A tryptophan, with its broad aromatic ring, sat on a helix in the site I want to show you, close to a strand whose backbone was available for pairing. The target was a bacterial DUF7700 domain-containing protein, possibly just one domain of it, and its partner was a 94-residue minibinder. Every structure and binding outcome here came from computation, and none was measured.

Here is the target: MSLSRTFEAGNIWLTVEYRHFGGDEGYDIRVYSRINGNPRQILRFDCFRYQPHYHYDPLGRDERVELAGYGMSDAILWTLKQLTYHLPEMLTQAGYPDVAAGVQPEAVREAVAKLEEHLTAVLGRS

And here is the starting binder: MTEAEIRALYERLLRRAAGEHGLRAELLRVEVRRVDEADGPVVVVSVSFKITDPDGRAISRRYPPARLEDVEAGRLPPSKVFLGDQVVTITVPR

Predicted starting complex, target first:
Amino acid sequence: MSLSRTFEAGNIWLTVEYRHFGGDEGYDIRVYSRINGNPRQILRFDCFRYQPHYHYDPLGRDERVELAGYGMSDAILWTLKQLTYHLPEMLTQAGYPDVAAGVQPEAVREAVAKLEEHLTAVLGRS
Amino acid sequence: MTEAEIRALYERLLRRAAGEHGLRAELLRVEVRRVDEADGPVVVVSVSFKITDPDGRAISRRYPPARLEDVEAGRLPPSKVFLGDQVVTITVPR
């Protein structure tokens, strides 16, 4: 059983979990914020071994984007770069410009660093 | 507009946007559907595309479906592709 880890970053938080799904497997990295007091998953990065992809607004409009030619490790590295450099823009594209406006870059950088440290530790064990 | 003209338009938009970043773009699918709605028939265009970097890694996504009249008028919202540190913005030039 894979446990979810949570990394707080101001007005958003990140989760990571290893998943098995539909003959695929890999790290599922999600971005959450509170919308009207309720947790809402705004982005989901399915860094899977065979079909890595991500979603804008997976519980609503749900736009899936394919990362063809990436393996699990490359999809993870790509994801960490997006969280570091493009998070507000991705949140806006998911339909949450108010969440994007509230992003605290220093808090996000620290949370992404902790997420990366966690992923390095678990991938080094396998 | 014919389907061939629609395809050519989107190919031009993709080539311009990807070319500004030294990237390759490929139009994957154009679907033109007639939908009967309460206010009369509407023609909807759905487009899928792929942007490939020099290492052969690619991102594929779909433009939001659009009414043909909006496509003809150049009223398309921007579509963005995130490739590492780059953002490729695909939009109609004005």

That tryptophan was the target's Trp78, and the binder's Ile59 and Phe82 both reached it. The binder's third strand paired with the target's backbone at Glu66 and Ala68, while its fourth strand, the next loop and its fifth strand met the target's helical surface. A script chose the mutations, always in the binder, and applied them to the best design so far, which I'll call the baseline.

The Arg61Tyr change was predicted to hurt binding. On the binder's third strand, the arginine had formed a salt bridge with the target's Glu63 and rested against its Val65. Tyrosine replaced a flexible, charged chain with a rigid ring that may have fitted poorly. The variant had no reliable docked structure, so I couldn't check that.

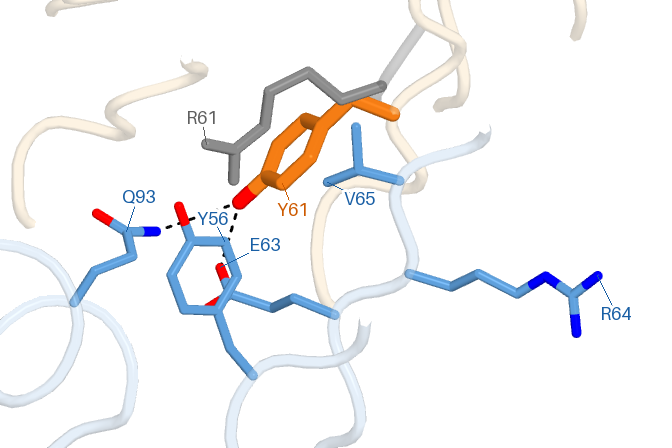
Arg61Tyr near the target's Tyr56, Glu63 and Val65, with the old side chain gray, the new one orange and target residues blue. Dashes in these pictures mark polar contacts in a single prediction; a bond that most other predictions lack is treated as absent in the text.

The way I see it, Asp85Leu was a predicted loss for binding. This loop aspartate had only grazed the target's Lys81 and His86, yet with leucine the complex could not be placed confidently. Perhaps a negative charge near that lysine mattered more than the light contact suggested.

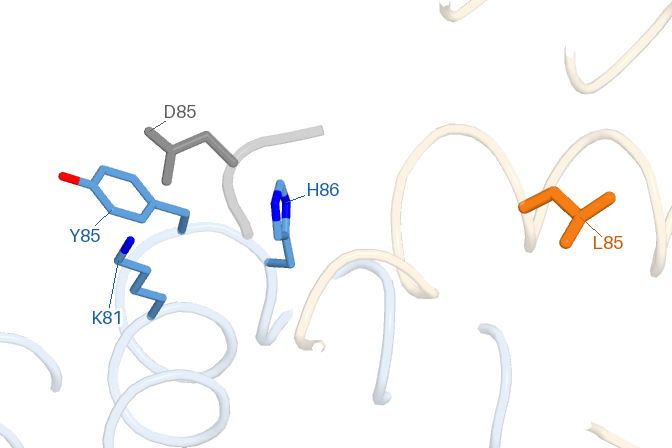
Asp85Leu, laid onto the baseline pose, beside the target's Lys81, Tyr85 and His86.

Ile59Lys raised a flag for a possible loss of predicted affinity. The isoleucine, on the third strand, had nestled against the target's Leu67 and Trp78. Lysine would have put a charge into that greasy patch, which may be why no convincing complex emerged.

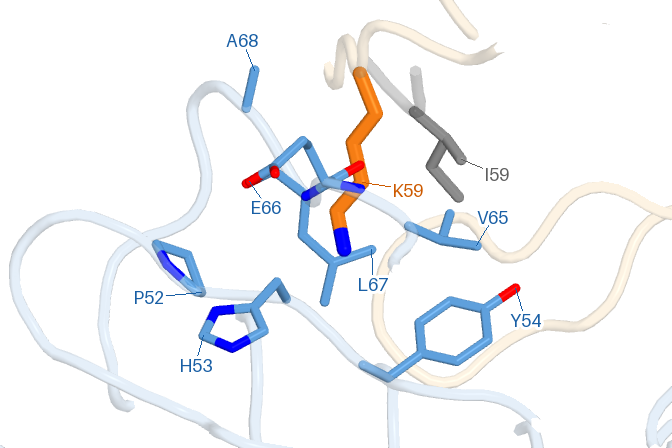
Ile59Lys, laid onto the baseline pose, near the target's Tyr54, Val65 and Leu67.

Under Val88Leu, predicted affinity for the target went down. This valine on the fifth strand had made no lasting contact with the target, so the contacts didn't explain the uncertain docking that followed. Valine generally suits a strand better than leucine, so the cost may have arisen within the binder.

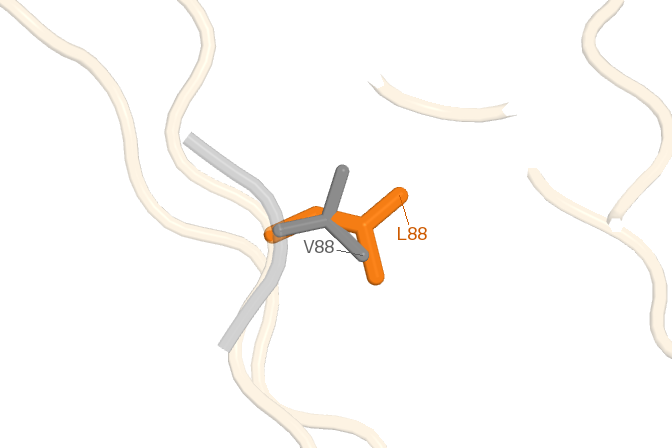
Val88Leu, with no target residue near enough to draw.

The Arg61Leu change hurt modelled binding. Leucine could in principle have kept the contact with the target's Val65, but it offered nothing polar to Glu63, and the binder found no dependable position. Hydrophobicity alone apparently wasn't enough here.

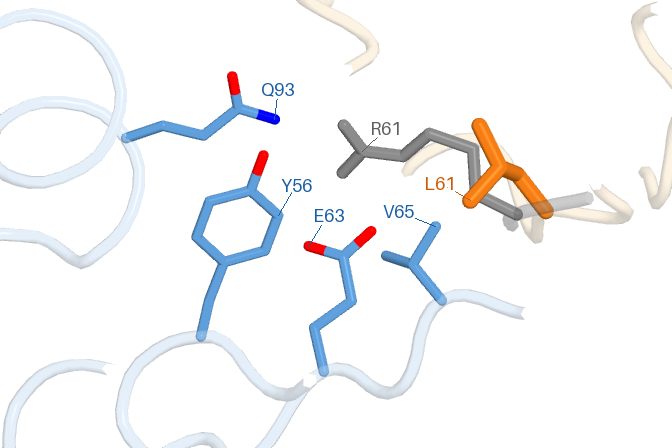
Arg61Leu, laid onto the baseline pose, near the target's Tyr56, Glu63 and Val65.

I read Lys80Met with Phe82His as a predicted loss for binding. Both sat on the fourth strand. The lysine had formed a salt bridge with the target's Glu89, and the phenylalanine had lain against its His86, Glu89 and Met90, with a backbone hydrogen bond to Trp78. The variant removed a charge and made the ring smaller and more polar. Its placement was unreliable, and I couldn't divide the blame.

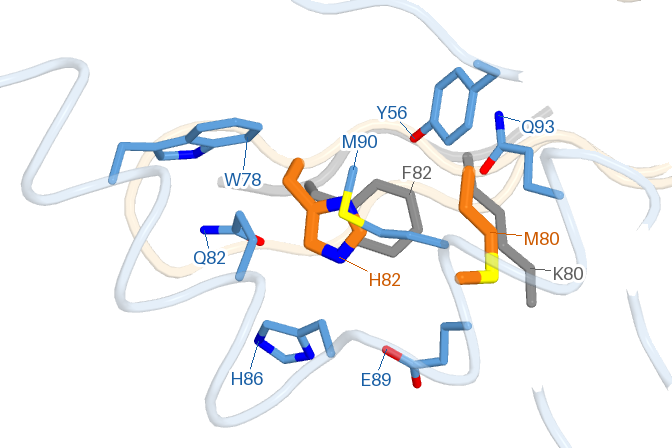
Lys80Met and Phe82His among the target's Trp78, His86, Glu89 and Met90.

The flag on Phe82Leu, made alone, was a possible drop in predicted affinity. Leucine kept the position hydrophobic, yet no trustworthy complex formed. Taken with the histidine variant, this suggested that the surface around the target's His86 and Met90 suited a large, flat, nonpolar ring.

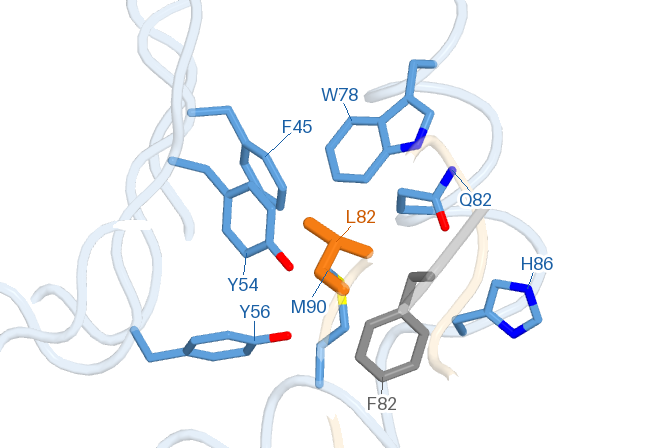
Phe82Leu, laid onto the baseline pose, near the target's Trp78, His86 and Met90.

Under Arg62Glu with Asp85Glu, computed affinity fell. The binder's Arg62, on the third strand, had brushed the target's Glu63, so reversing its charge could have introduced repulsion. The loop mutation kept the charge near the target's Lys81 but lengthened the side chain. Either could have accounted for the doubtful docking.

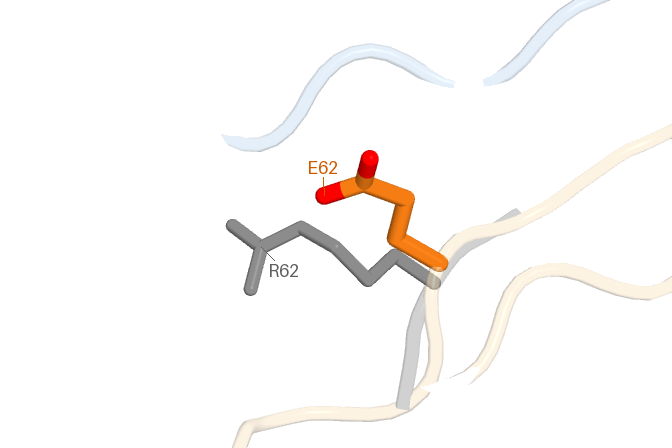
Arg62Glu, laid onto the baseline pose, with no target residue close enough to show.

The Leu83Ala change was about neutral for predicted binding. This fourth-strand leucine had only skimmed the target's Tyr70 and Trp78, and alanine kept no steady contact at all. That light touch apparently contributed little, and the baseline stayed as it was.

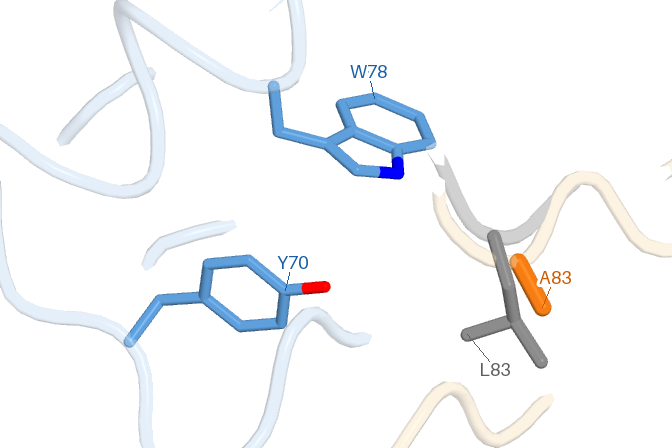
Leu83Ala beside the target's Tyr70 and Trp78.

To my eye, Asp85Asn was a loss for modelled binding. Asparagine is nearly the same size and shape as aspartate but has no charge, and it left the binder without a credible position on the target. That strengthened the case for a negative charge near the target's Lys81.

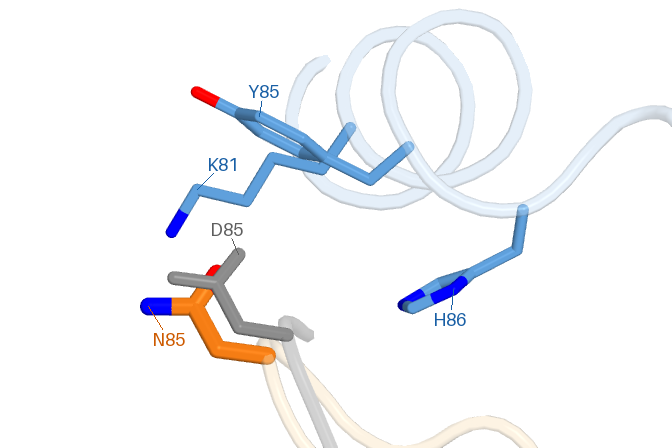
Asp85Asn beside the target's Lys81, Tyr85 and His86.

Arg57Asn with Gly84Gln drew a flag for a possible loss of predicted affinity. The third-strand arginine had leaned on the target's Tyr70 and formed a salt bridge with its Asp74, while the loop glycine had made a backbone hydrogen bond to its Gln82. Asparagine lacks arginine's reach and charge, and glutamine restricts the backbone more than glycine does. The docking became uncertain, and either mutation might have been responsible.

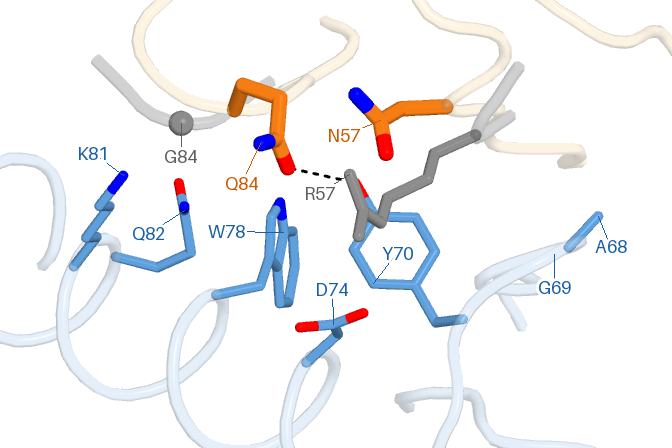
Arg57Asn and Gly84Gln near the target's Tyr70, Asp74, Trp78 and Gln82.

Under Leu83Gln, predicted affinity held roughly steady. Glutamine grazed the target's Tyr70 and Trp78 just as leucine had. With both a small and a polar replacement tolerated, this position looked permissive, though neither mutation was kept.

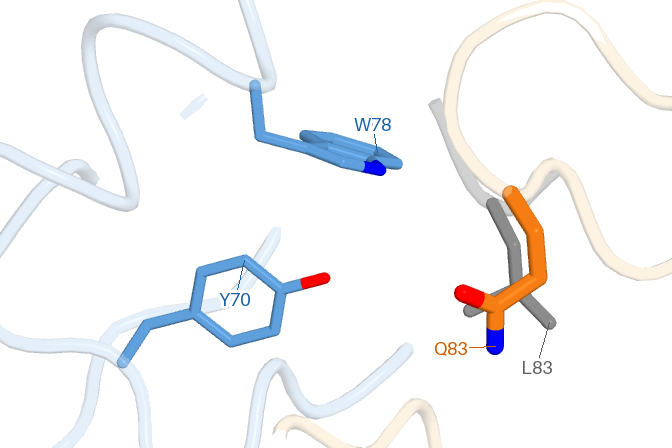
Leu83Gln beside the target's Tyr70 and Trp78.

The Arg61Gly change was expected to hurt binding. Glycine left no side chain to meet the target's Glu63 or Val65, and it tends to loosen a strand. Either effect could explain why the complex wasn't confidently modelled. We were still on the starting design.

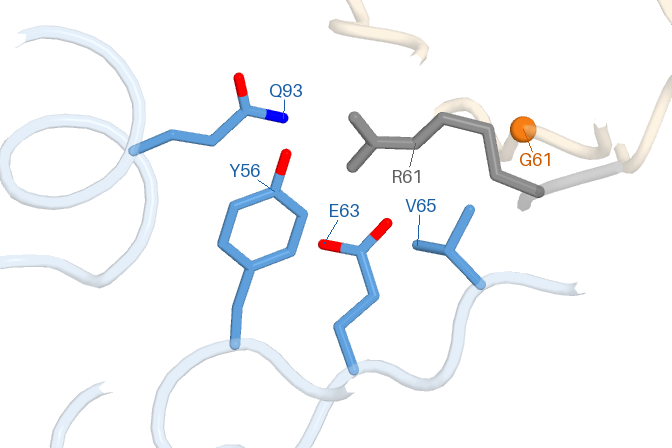
Arg61Gly, laid onto the baseline pose, near the target's Tyr56, Glu63 and Val65.

As I see it, Ser60Glu was a predicted gain for binding. The serine, on the third strand, had made a backbone-to-backbone hydrogen bond with the target's Glu66. Glutamate kept that bond and also laid its longer side chain against the target's Glu66 and Ala68, although the binder's Ile59 lost its contact with Leu67. You might have expected two glutamates to repel, but the added packing seems to have outweighed any such cost. This became the baseline.

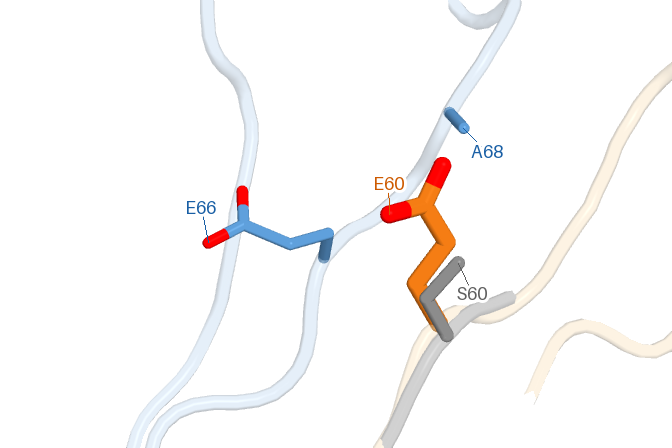
Ser60Glu alongside the target's Glu66 and Ala68.

The flag on Glu11Leu with Arg61Gln was a large gain in predicted affinity. Position 11, in the binder's first helix, had no steady contact with the target before or after. Glutamine at 61 stayed against the target's Val65 but gave up the salt bridge to Glu63, and the binder's Ile59 shifted from the target's Trp78 to Val65.

So that salt bridge was dispensable, at least in this setting. A flexible, polar side chain may be what arginine and glutamine offered and tyrosine, leucine and glycine lacked, though those variants were made before Ser60Glu. Leucine at 11 might also have steadied the helix, so I couldn't credit either mutation alone. Both went into the baseline.

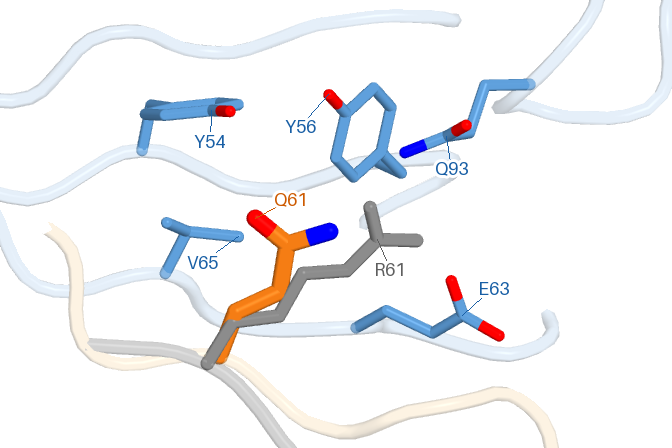
Arg61Gln near the target's Tyr56, Glu63 and Val65.

Under Leu27Ile, predicted affinity for the target went up. Neither residue, on the binder's first strand, made lasting contact with the target, so the interface offered no explanation. Isoleucine favors strands and may have firmed up the fold. The mutation was carried forward.

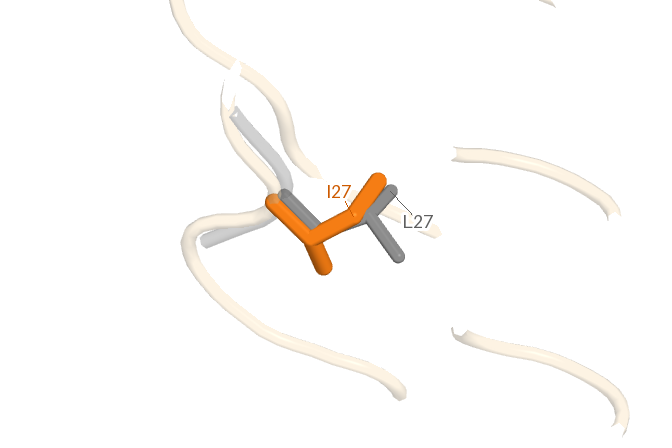
Leu27Ile, with no target residue within drawing range.

The Val87His change hurt predicted binding badly. The fifth-strand valine had sat against the target's His86, whereas histidine lost that contact and only brushed Glu89. A salt bridge that the baseline had by now acquired, between the binder's Arg62 and the target's Glu63, disappeared too. The larger, polar ring probably fitted poorly and disturbed the wider interface, and the baseline kept its valine.

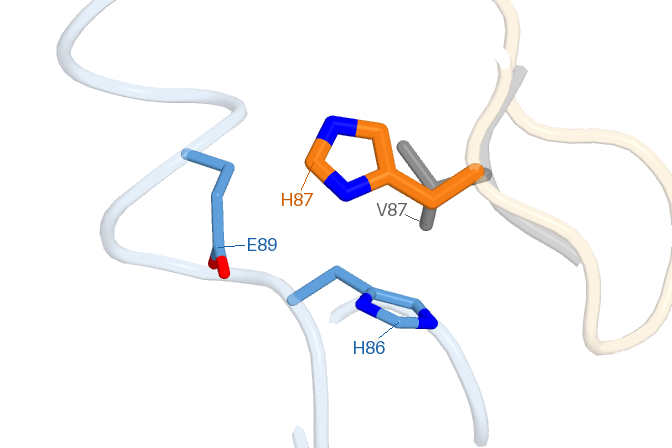
Val87His beside the target's His86 and Glu89.

I took Ala58Val with Asp85Gln to be a large loss for predicted binding. On the third strand, valine kept alanine's backbone pairing with the target's Ala68 and added side-chain contact there. In the loop, Asp85 had by this stage formed a salt bridge with the target's Lys81, and glutamine traded it for a backbone hydrogen bond to His86. The binder's Ile59 also came away from the target's Val65. Losing the aspartate was a plausible cause, given the earlier variants, but valine may have nudged the strand as well. Neither mutation was kept.

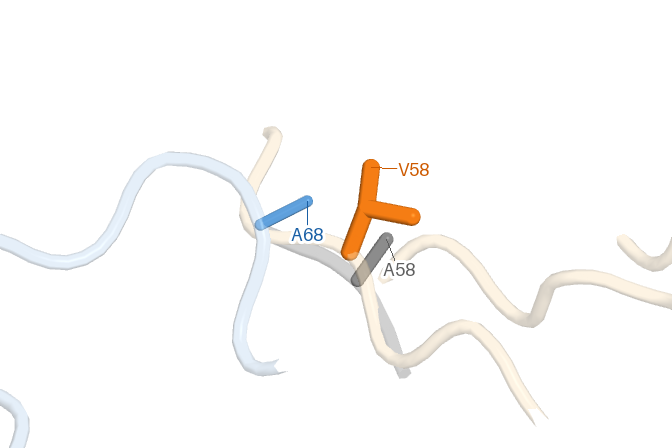
Ala58Val next to the target's Ala68.

The best design overall carried Glu11Leu, Leu27Ile, Ser60Glu and Arg61Gln. It was predicted to bind far better than the starting design, and its interface was modelled with confidence.

Here is its sequence: MTEAEIRALYLRLLRRAAGEHGLRAEILRVEVRRVDEADGPVVVVSVSFKITDPDGRAIEQRYPPARLEDVEAGRLPPSKVFLGDQVVTITVPR

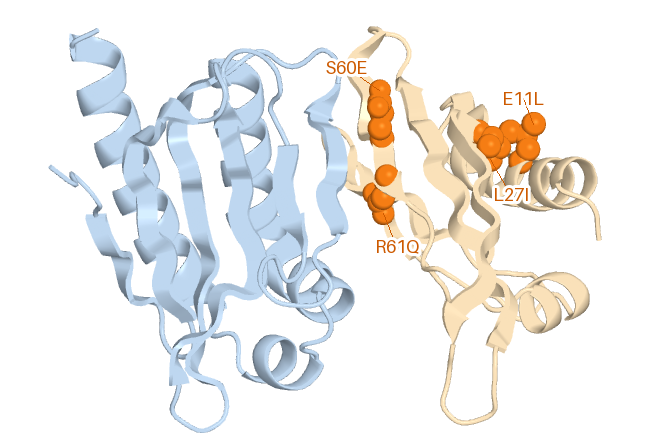
The whole final complex, with the target pale blue, the binder pale orange and the side chains that differ from the start as orange spheres.

So what did this target want? Along its strand, the predictions favored backbone pairing from binder positions 58 and 60, with glutamate at 60 lying across the target's Glu66 and Ala68. They favored a hydrophobic residue at 59 and a flexible, polar one at 61, both against the target's Val65. At either end, the binder's Arg57 and Arg62 paired with the target's Asp74 and Glu63, though neither was tested alone.

On the helical side, they favored phenylalanine at binder position 82 against the target's His86, Glu89 and Met90, a compact valine at 87 against His86, and aspartate at 85 facing Lys81. The binder's Lys80 met the target's Glu89 and Gln93, and its Gly84 met Gln82, but these too were changed only in pairs. Position 83 was forgiving. Away from the interface, isoleucine at 27 and valine at 88 were each preferred to leucine, and leucine at 11 came along without a test of its own.

What the predictions argued against was lysine at 59, tyrosine, leucine or glycine at 61, giving up the phenylalanine at 82, removing the charge at 85, and putting histidine at 87.